The target is a thioredoxin-dependent peroxiredoxin from Myxococcales, or possibly one domain of it. Enzymes of this family reduce peroxides.

Target sequence: MKPSALAGKHLVLYFYPKDETPGCTKEACAFRDAWKELEQANVVLVGLSTDSLESHKKFAENHKLPFHLVSDEDGAIAKAYGVPSTLGRLARQTIVIGPDGKVKKIYRSVDVSQHAAEIVADVKS

The starting binder is a 90-residue miniprotein: MKYEELTKEEKEENEKVIEELKKKGKVIKEYSQKNLEIYIFKFKDIKEYYKKYGPLNPEEYDPEEYGEKPAIFILIDGDLFPIPPLPKKQ

The two are predicted to dock like this:
Amino acid sequence: MKPSALAGKHLVLYFYPKDETPGCTKEACAFRDAWKELEQANVVLVGLSTDSLESHKKFAENHKLPFHLVSDEDGAIAKAYGVPSTLGRLARQTIVIGPDGKVKKIYRSVDVSQHAAEIVADVKS
Amino acid sequence: MKYEELTKEEKEENEKVIEELKKKGKVIKEYSQKNLEIYIFKFKDIKEYYKKYGPLNPEEYDPEEYGEKPAIFILIDGDLFPIPPLPKKQ
């Protein structure tokens, strides 16, 4: 038996610097606006930053974010995946894990104006 | 292949995998939020655990990258995602 979900789900881990900054808000809201397409493609979306759980709760409430936000306060998850940080802020990178459980794509540089759409396109390919 | 939800029995087996890993490895970080749990394990030989619990193909990965590196597992609503190490640089 494989422990991963065999039903063909993508796992998208997007790391971002900080809740409520303009770029991070734009990115999160773009994912929110694409949420129907992501759900239809069976995507599990997780956003990660070093902000506290309380900050994530406010951020999600303020912008009606429907996906998971993970508080990586000590940066251990980011470090295990090689996402750099500077002064406690994580680099903006996204890792797409395909339905076979392998890394499908790594976005080491993200243009927040186009990122949600490119993720939707990637998970459909 | 079409999407298929895991059965209740398969989801229960995924939770048993986490319990097995806790017995064999050291949990160095655990994150829990509602229906999402993330575990970071330290194992003496992460390659052996990924062979059993994940899609790792040793030929695709740099052995120096996955030796004693932590293993990350995400459990969401009984769906278990072993997070693979980064593949060899292109």

The site takes in the target's N-terminal loop (M1 to K9), strand residues such as L11, V44, V70 and I97, a helix bearing I77 and Y81, and loops around D74 and G101. All structures and effects on binding come from a predictive model and were not measured. Each mutant is built on the best design so far, the current lead, and compared with it. Substitutions are always in the binder.

What happens when K29N, Q33L and I74G are made together? Binder K29 forms a salt bridge with target D74, Q33 rests on target L53, and I74 grazes target L11 and L13. Predicted affinity decreases sharply, and the model cannot place the mutant with confidence. Losing a charge pair and putting flexible glycine in a strand could both contribute.

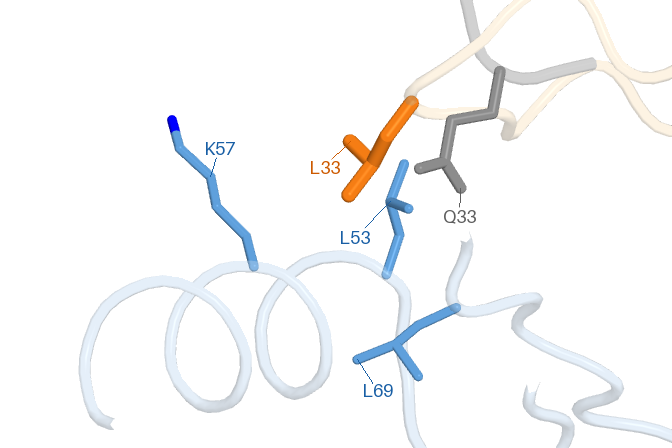
Q33L overlaid on the earlier pose near target L53, K57 and L69, with the old side chain gray, the new one orange and target residues blue. In every panel, a dashed line is a polar contact in that particular model; the text counts only contacts that most of the models share.

How do Y3F, D79E and F81L fare? Binder Y3 lies against target A7, K9 and N42 and hydrogen bonds to K9. Binder D79 pairs with that lysine, while F81 covers target A5, K9, L11 and V44. The mutant underperforms in silico. E79 keeps the salt bridge, but F3 has no hydroxyl for the hydrogen bond, and L81 touches target A5, L6 and V44 without reaching K9 or L11. Either loss may matter.

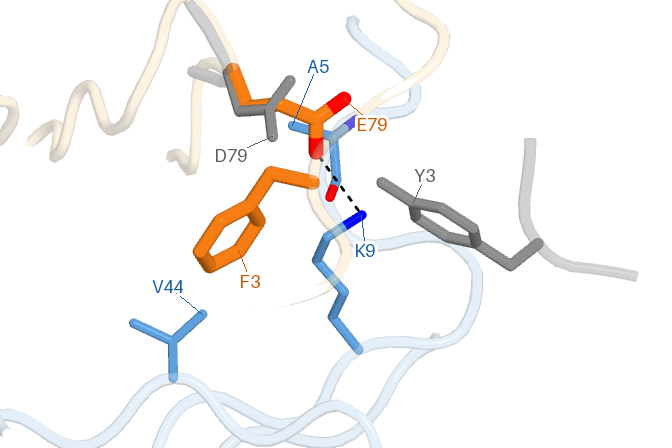
Y3F and D79E near target A5, K9 and V44, with the old binder overlaid on the new pose.

What does P55T do to a binder loop whose proline sits against target G101? The substitution is predicted to be tolerated, with no real gain, and the lead stays. Threonine keeps the contact, suggesting that the proline ring is dispensable. Elsewhere, binder L86 gains nonpolar contacts while E60 loses its salt bridge to target K102.

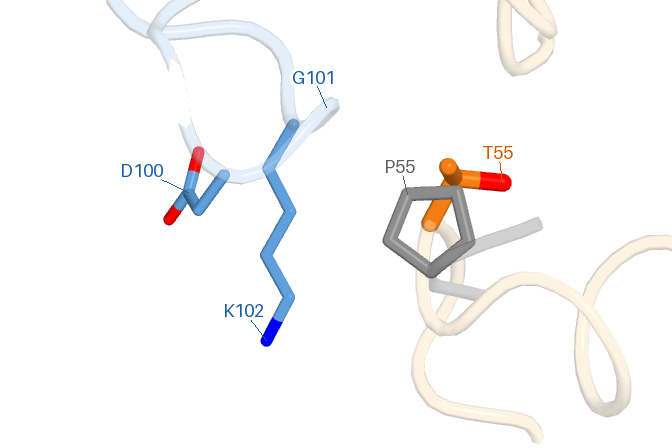
P55T beside target D100, G101 and K102.

And L80S, where the binder's leucine leans on target P3 and forms a backbone hydrogen bond with target A5? This is predicted to destabilize the complex. The backbone bond survives, but the P3 contact goes, and binder Y3 slips off target K9 and N42. A small polar residue may support this strand and its surroundings less well.

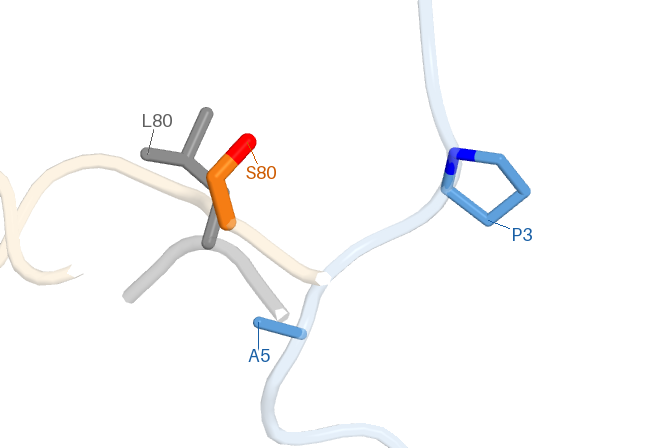
L80S with target P3 and A5.

What follows from Y3K, F81Y and L86H? Binder Y3 and F81 both contact target K9, and L86 lies on target Y81. The predicted effect is negative. Binder H86 keeps its contact and adds a hydrogen bond to target R108, but K3 only brushes target N42, and the new tyrosine shifts to target L6 and L11. Weaker coverage of target K9, perhaps with repulsion between lysines, could explain the result.

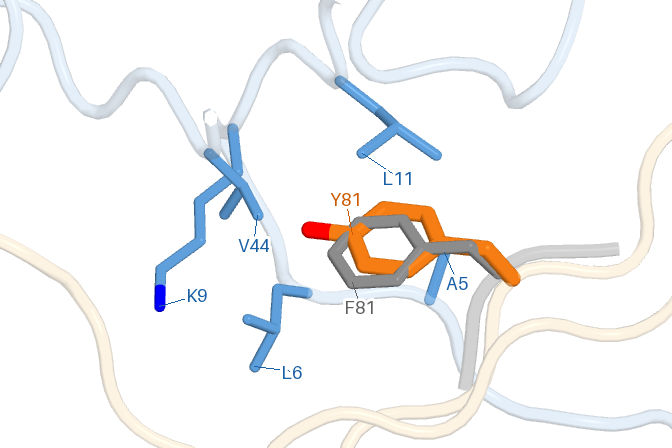
F81Y among target A5, L6, K9, L11 and V44.

Binder L6 only grazes target A5, so what does L6M do? Predicted affinity decreases. Methionine finds no lasting contact, and binder Y3 loses its packing on target K9 and N42. Leucine's shape may help position the binder's N-terminal loop.

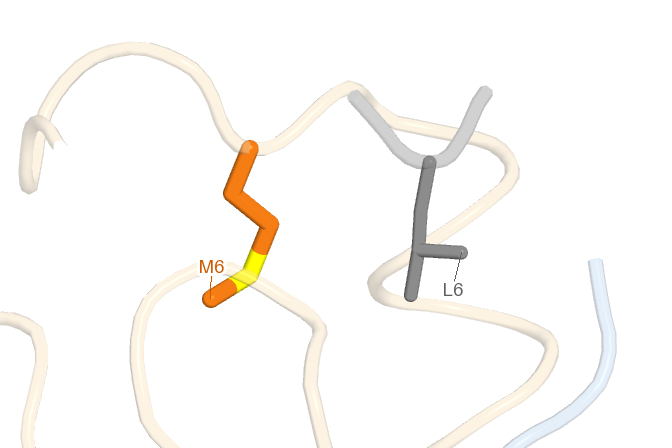
L6M, with the old binder overlaid on the new pose and no target residue near enough to draw.

How does the complex respond to K29I, L80G and P85G? Binder K29 pairs with target D74, L80 meets target P3 and A5, and P85 just reaches target V103. The combination is predicted to be severely damaging and yields no reliable binding geometry. The glycines may loosen the backbone while isoleucine removes a charge pair, but their effects cannot be separated.

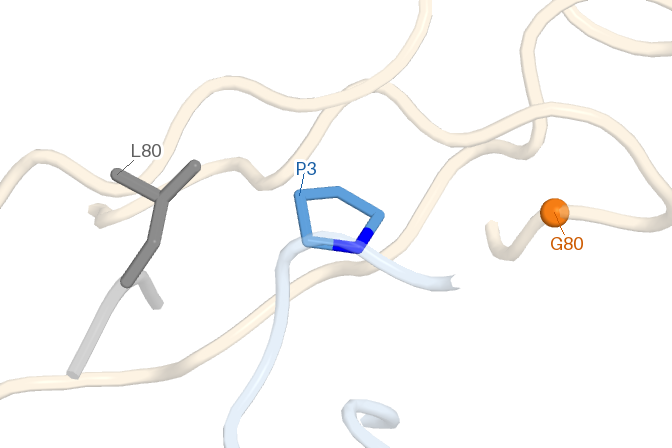
L80G near target P3, overlaid on the earlier pose.

What about G54Y, at a binder loop position with no stable target contact? Predicted affinity is essentially unchanged, so the lead is kept. Tyrosine finds no partner either, which probably explains why the extra bulk achieves nothing.

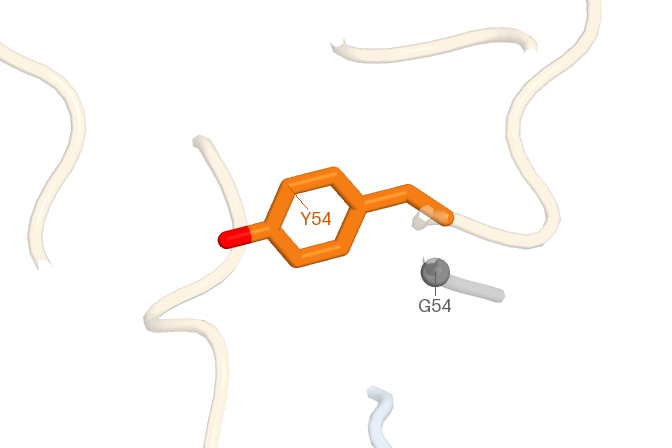
G54Y, with no target residue close enough to show.

What if P55F replaces the binder proline resting on target G101? The predicted effect is neutral, and the substitution is not kept. Phenylalanine merely skims target D100, so this polar loop seems to offer a ring little. Binder L80 also leaves target P3, which suggests that this contact alone does not explain the L80S result.

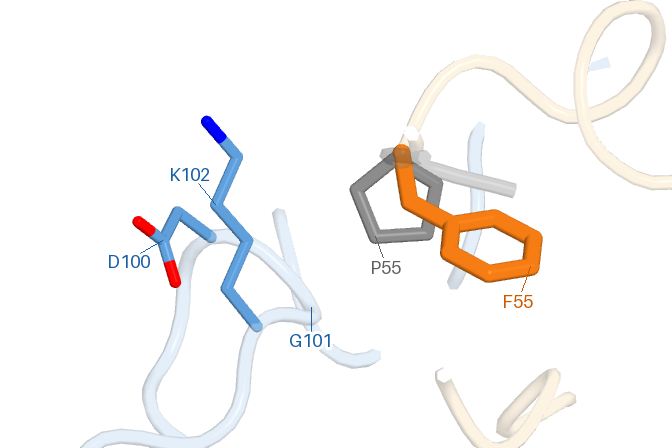
P55F next to target D100, G101 and K102.

Where do Y3H, K47L and P55T take the design? Binder Y3 contacts target A7, K9 and N42, helical K47 has no steady partner, and P55 touches target G101. The mutant strongly outperforms in silico and becomes the current lead, carrying all three substitutions forward.

Binder H3 lies against target G8, K9 and N42, while L47 stays off the target and T55 touches it only lightly. Binder E5 now forms a salt bridge with target K9, and binder L6 settles against target L6 and A7. The two N-terminal loops appear to fit better. P55T was neutral alone, but neither Y3H nor K47L is tested separately, so the credit belongs to the set.

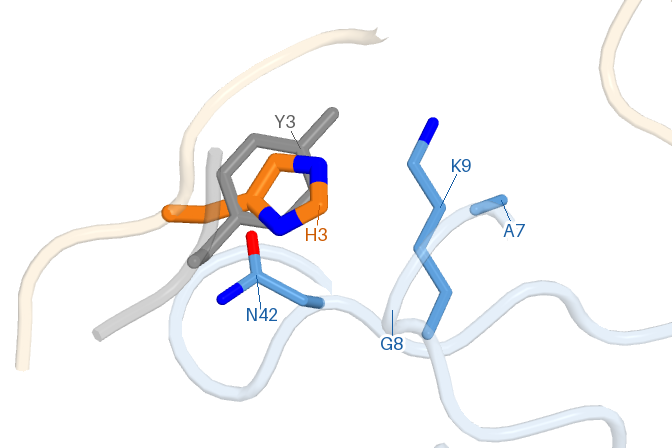
Y3H with target A7, G8, K9 and N42.

With binder L6 now lying along target A5, L6 and A7, what does L6V do? It is predicted to destabilize the complex. Valine makes no stable contact, binder H3 loses its packing on target K9 and N42, and the E5 salt bridge breaks. Since methionine also fell short, being hydrophobic is apparently not enough here.

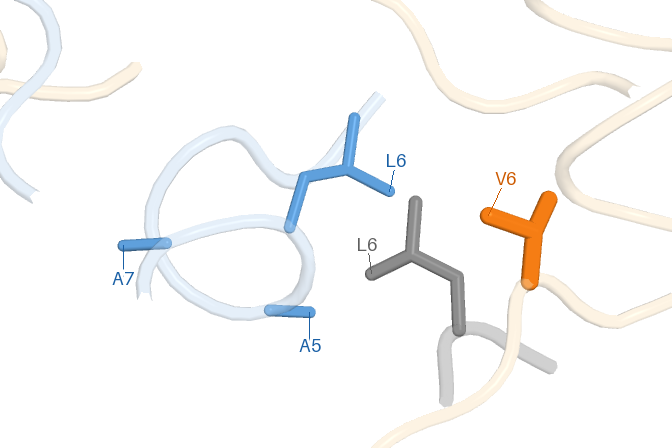
L6V beside target A5, L6 and A7.

What is the effect of E5R, which reverses the charge of a binder residue paired with target K9? Predicted affinity decreases. Arginine has no steady partner, and binder L6 leaves target L6 and A7, although binder E10 gains a salt bridge to target K2. A positive charge near K9 may displace the loop.

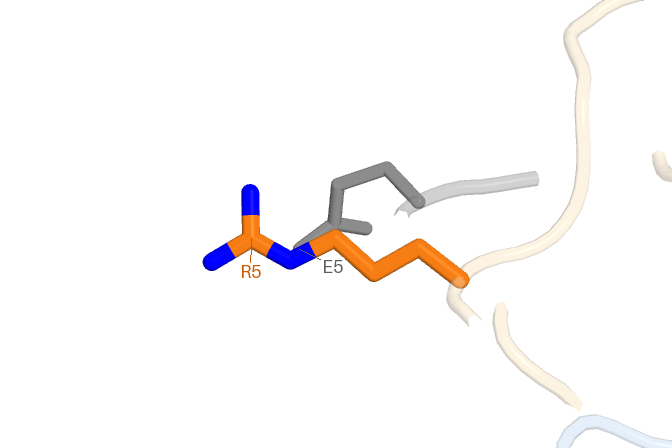
E5R, with the old binder overlaid on the new pose and no target residue within drawing range.

How do E5N, L6I and I72V behave together? Binder E5 pairs with target K9, binder L6 lines target A5 to A7, and I72 meets target I77 and Y81. The mutant underperforms in silico. N5 only grazes target A7, I6 loses contact, and V72 gives up target I77 while holding Y81 through packing and a backbone hydrogen bond. The loop losses echo earlier mutants, though no single cause is isolated.

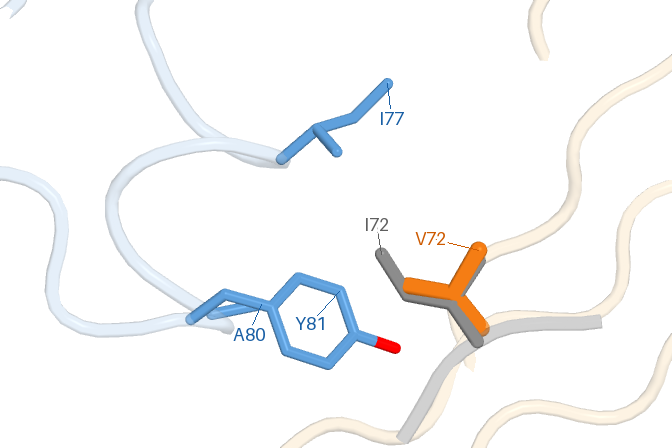
I72V near target I77, A80 and Y81.

And Q33E, T55M and I72L? Binder Q33 packs against target L53 and V70 and hydrogen bonds to the backbone of L69 and S71. Binder T55 lightly touches the target's G101 loop, and I72 contacts target I77 and Y81. The predicted effect is negative. E33 loses the L69 bond, plausibly because glutamate lacks glutamine's amide donor. M55 remains peripheral, and L72 loses target I77, so the cost may be shared.

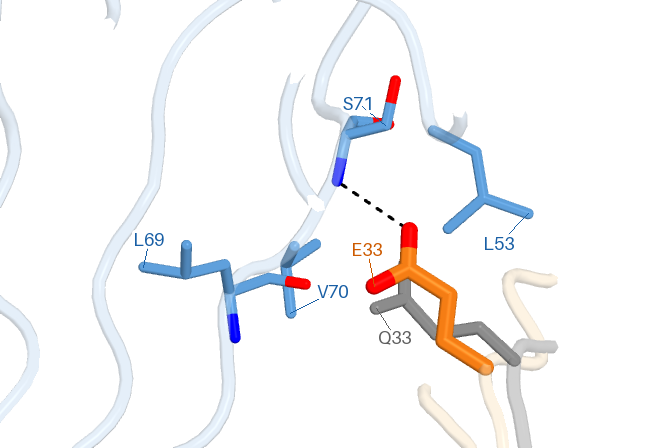
Q33E with target L53, L69, V70 and S71.

What comes of I83V, which trims a methyl group from a binder strand residue touching target L11, Y81 and I97? It is predicted to be advantageous and joins the current lead. Valine keeps Y81 and I97, exchanges L11 for L13, and forms a backbone hydrogen bond to target Y81, while binder I74 now packs against target L11. The smaller side chain probably lets the strand sit more snugly in this hydrophobic patch.

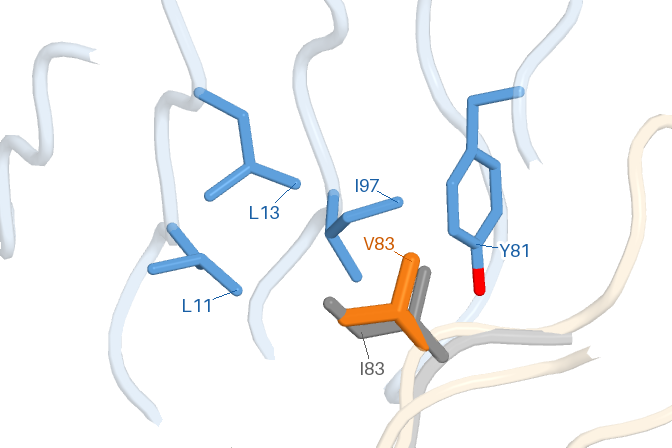
I83V among target L11, L13, Y81 and I97.

What do E13W, T55H and L56E bring? Binder E13 touches target K2, T55 rests on target G101, and L56 grazes target K102. Together they are predicted to be damaging. W13 and E56 find no stable partners, and H55 moves to target D100. Binder H3 also loses its hydrogen bonds to the backbone of target A7 and G8, an indirect change that the new contacts do not explain.

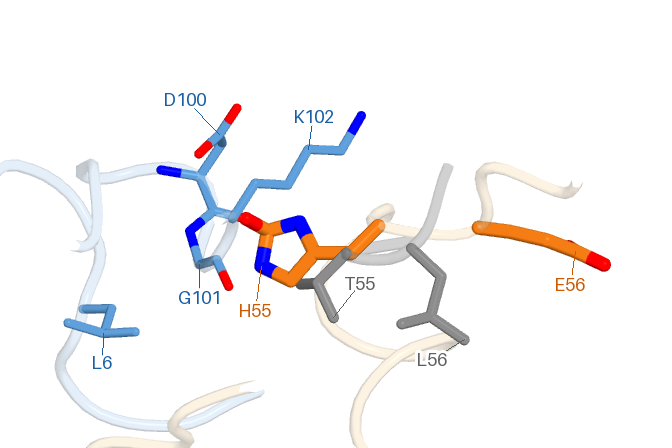
T55H and L56E near target L6, D100, G101 and K102.

How does the binder take E4N, I72P and I76Q? Its E4 brushes target A7, I72 packs on target Y81 and bonds to it through the backbone, and I76 touches target H68. Predicted affinity decreases steeply. N4 stays marginal, Q76 shifts to target V44, and P72 touches target A80 and Y81 but loses the hydrogen bond. Proline lacks a backbone NH and suits strands poorly, making it a suspect, though the polar Q76 could also disturb the same strand.

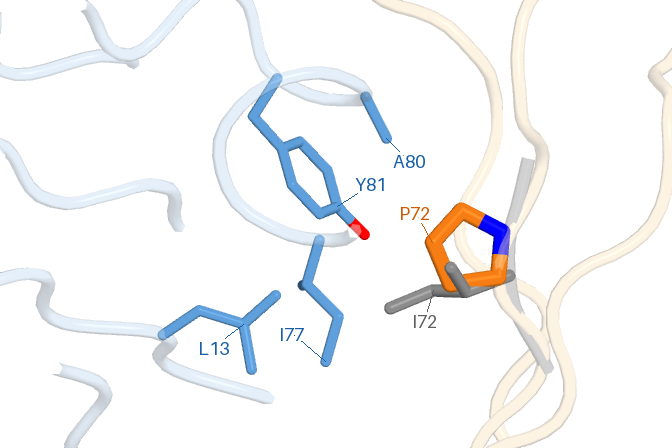
I72P beside target L13, I77, A80 and Y81.

What happens with Y31F, given that the binder's tyrosine hydrogen bonds to target D72 and packs against target I77? It is predicted to be tolerated without benefit, and tyrosine stays. The ring keeps its I77 contact, so the hydroxyl seems to add little. Binder E5's salt bridge also disappears, a caution against giving that one bond too much weight.

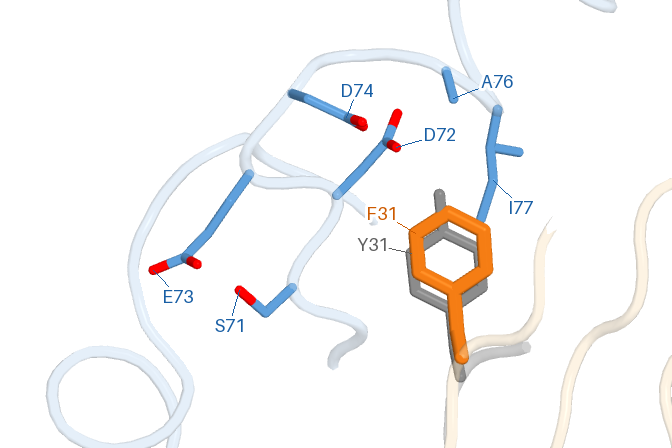
Y31F with target S71, D72, E73, D74, A76 and I77.

What results from E4D, L6N and L56N? Binder E4 and L56 graze target A7 and K102 respectively, while binder L6 lies along target A5 to A7. The set is predicted to destabilize the complex greatly. N56 still skims K102, but D4 and N6 lose contact, and binder H3 lets go of target A7, G8 and K9. Polar asparagine probably suits leucine's nonpolar setting poorly, although the other substitutions may contribute.

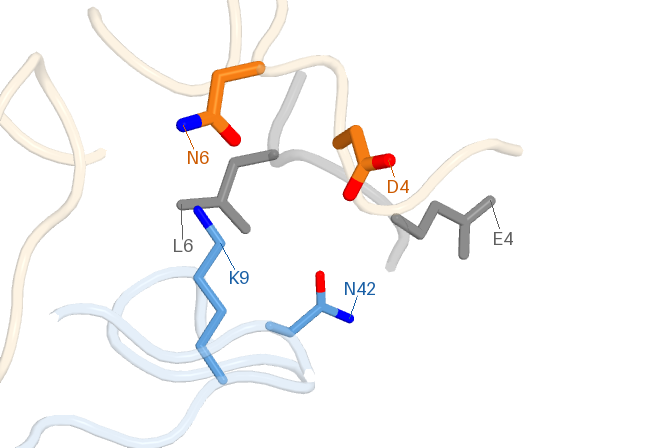
L6N and E4D near target K9 and N42, with the old binder overlaid on the new pose.

The best design overall carries Y3H, K47L, P55T and I83V. It far outperforms the start in silico, and its interface is predicted with confidence.

Final sequence: MKHEELTKEEKEENEKVIEELKKKGKVIKEYSQKNLEIYIFKFKDILEYYKKYGTLNPEEYDPEEYGEKPAIFILIDGDLFPVPPLPKKQ

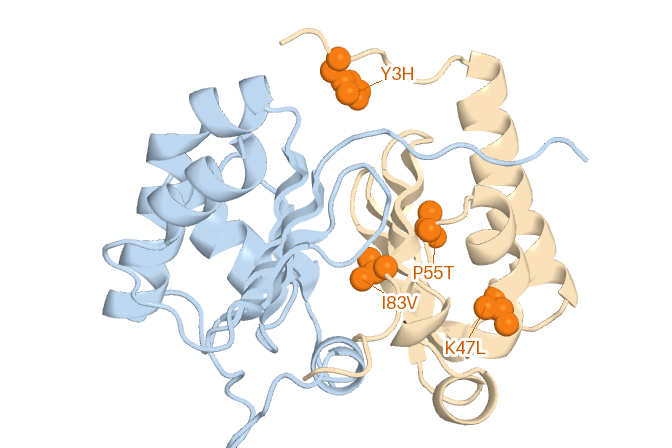
The whole final complex, with the target pale blue, the binder pale orange and side chains that differ from the start as orange spheres.

So what does this target want? The predictions favor a close fit to its N-terminal loop, with binder H3 bonding to the backbone of target A7 and G8, leucine at binder position 6, and the acidic E5 and D79 beside target K9. They favor hydrophobic strands, with binder F81 over target L11 and V44, compact V83 against target L13, Y81 and I97, and I72 on target Y81. The best design also keeps binder L80, K29 near target E73 and D74, and Q33 bonded to target L69, though those last two are only ever changed in combinations.

Binder position 31 accepts either tyrosine or phenylalanine against target I77, and positions 54 and 55 tolerate aromatic bulk without gaining from it. The predictions argue against replacing binder L6, putting positive charge near target K9, or shrinking L80 to serine. More tentatively, they also disfavor glycine or proline substitutions in the binder's contacting strands.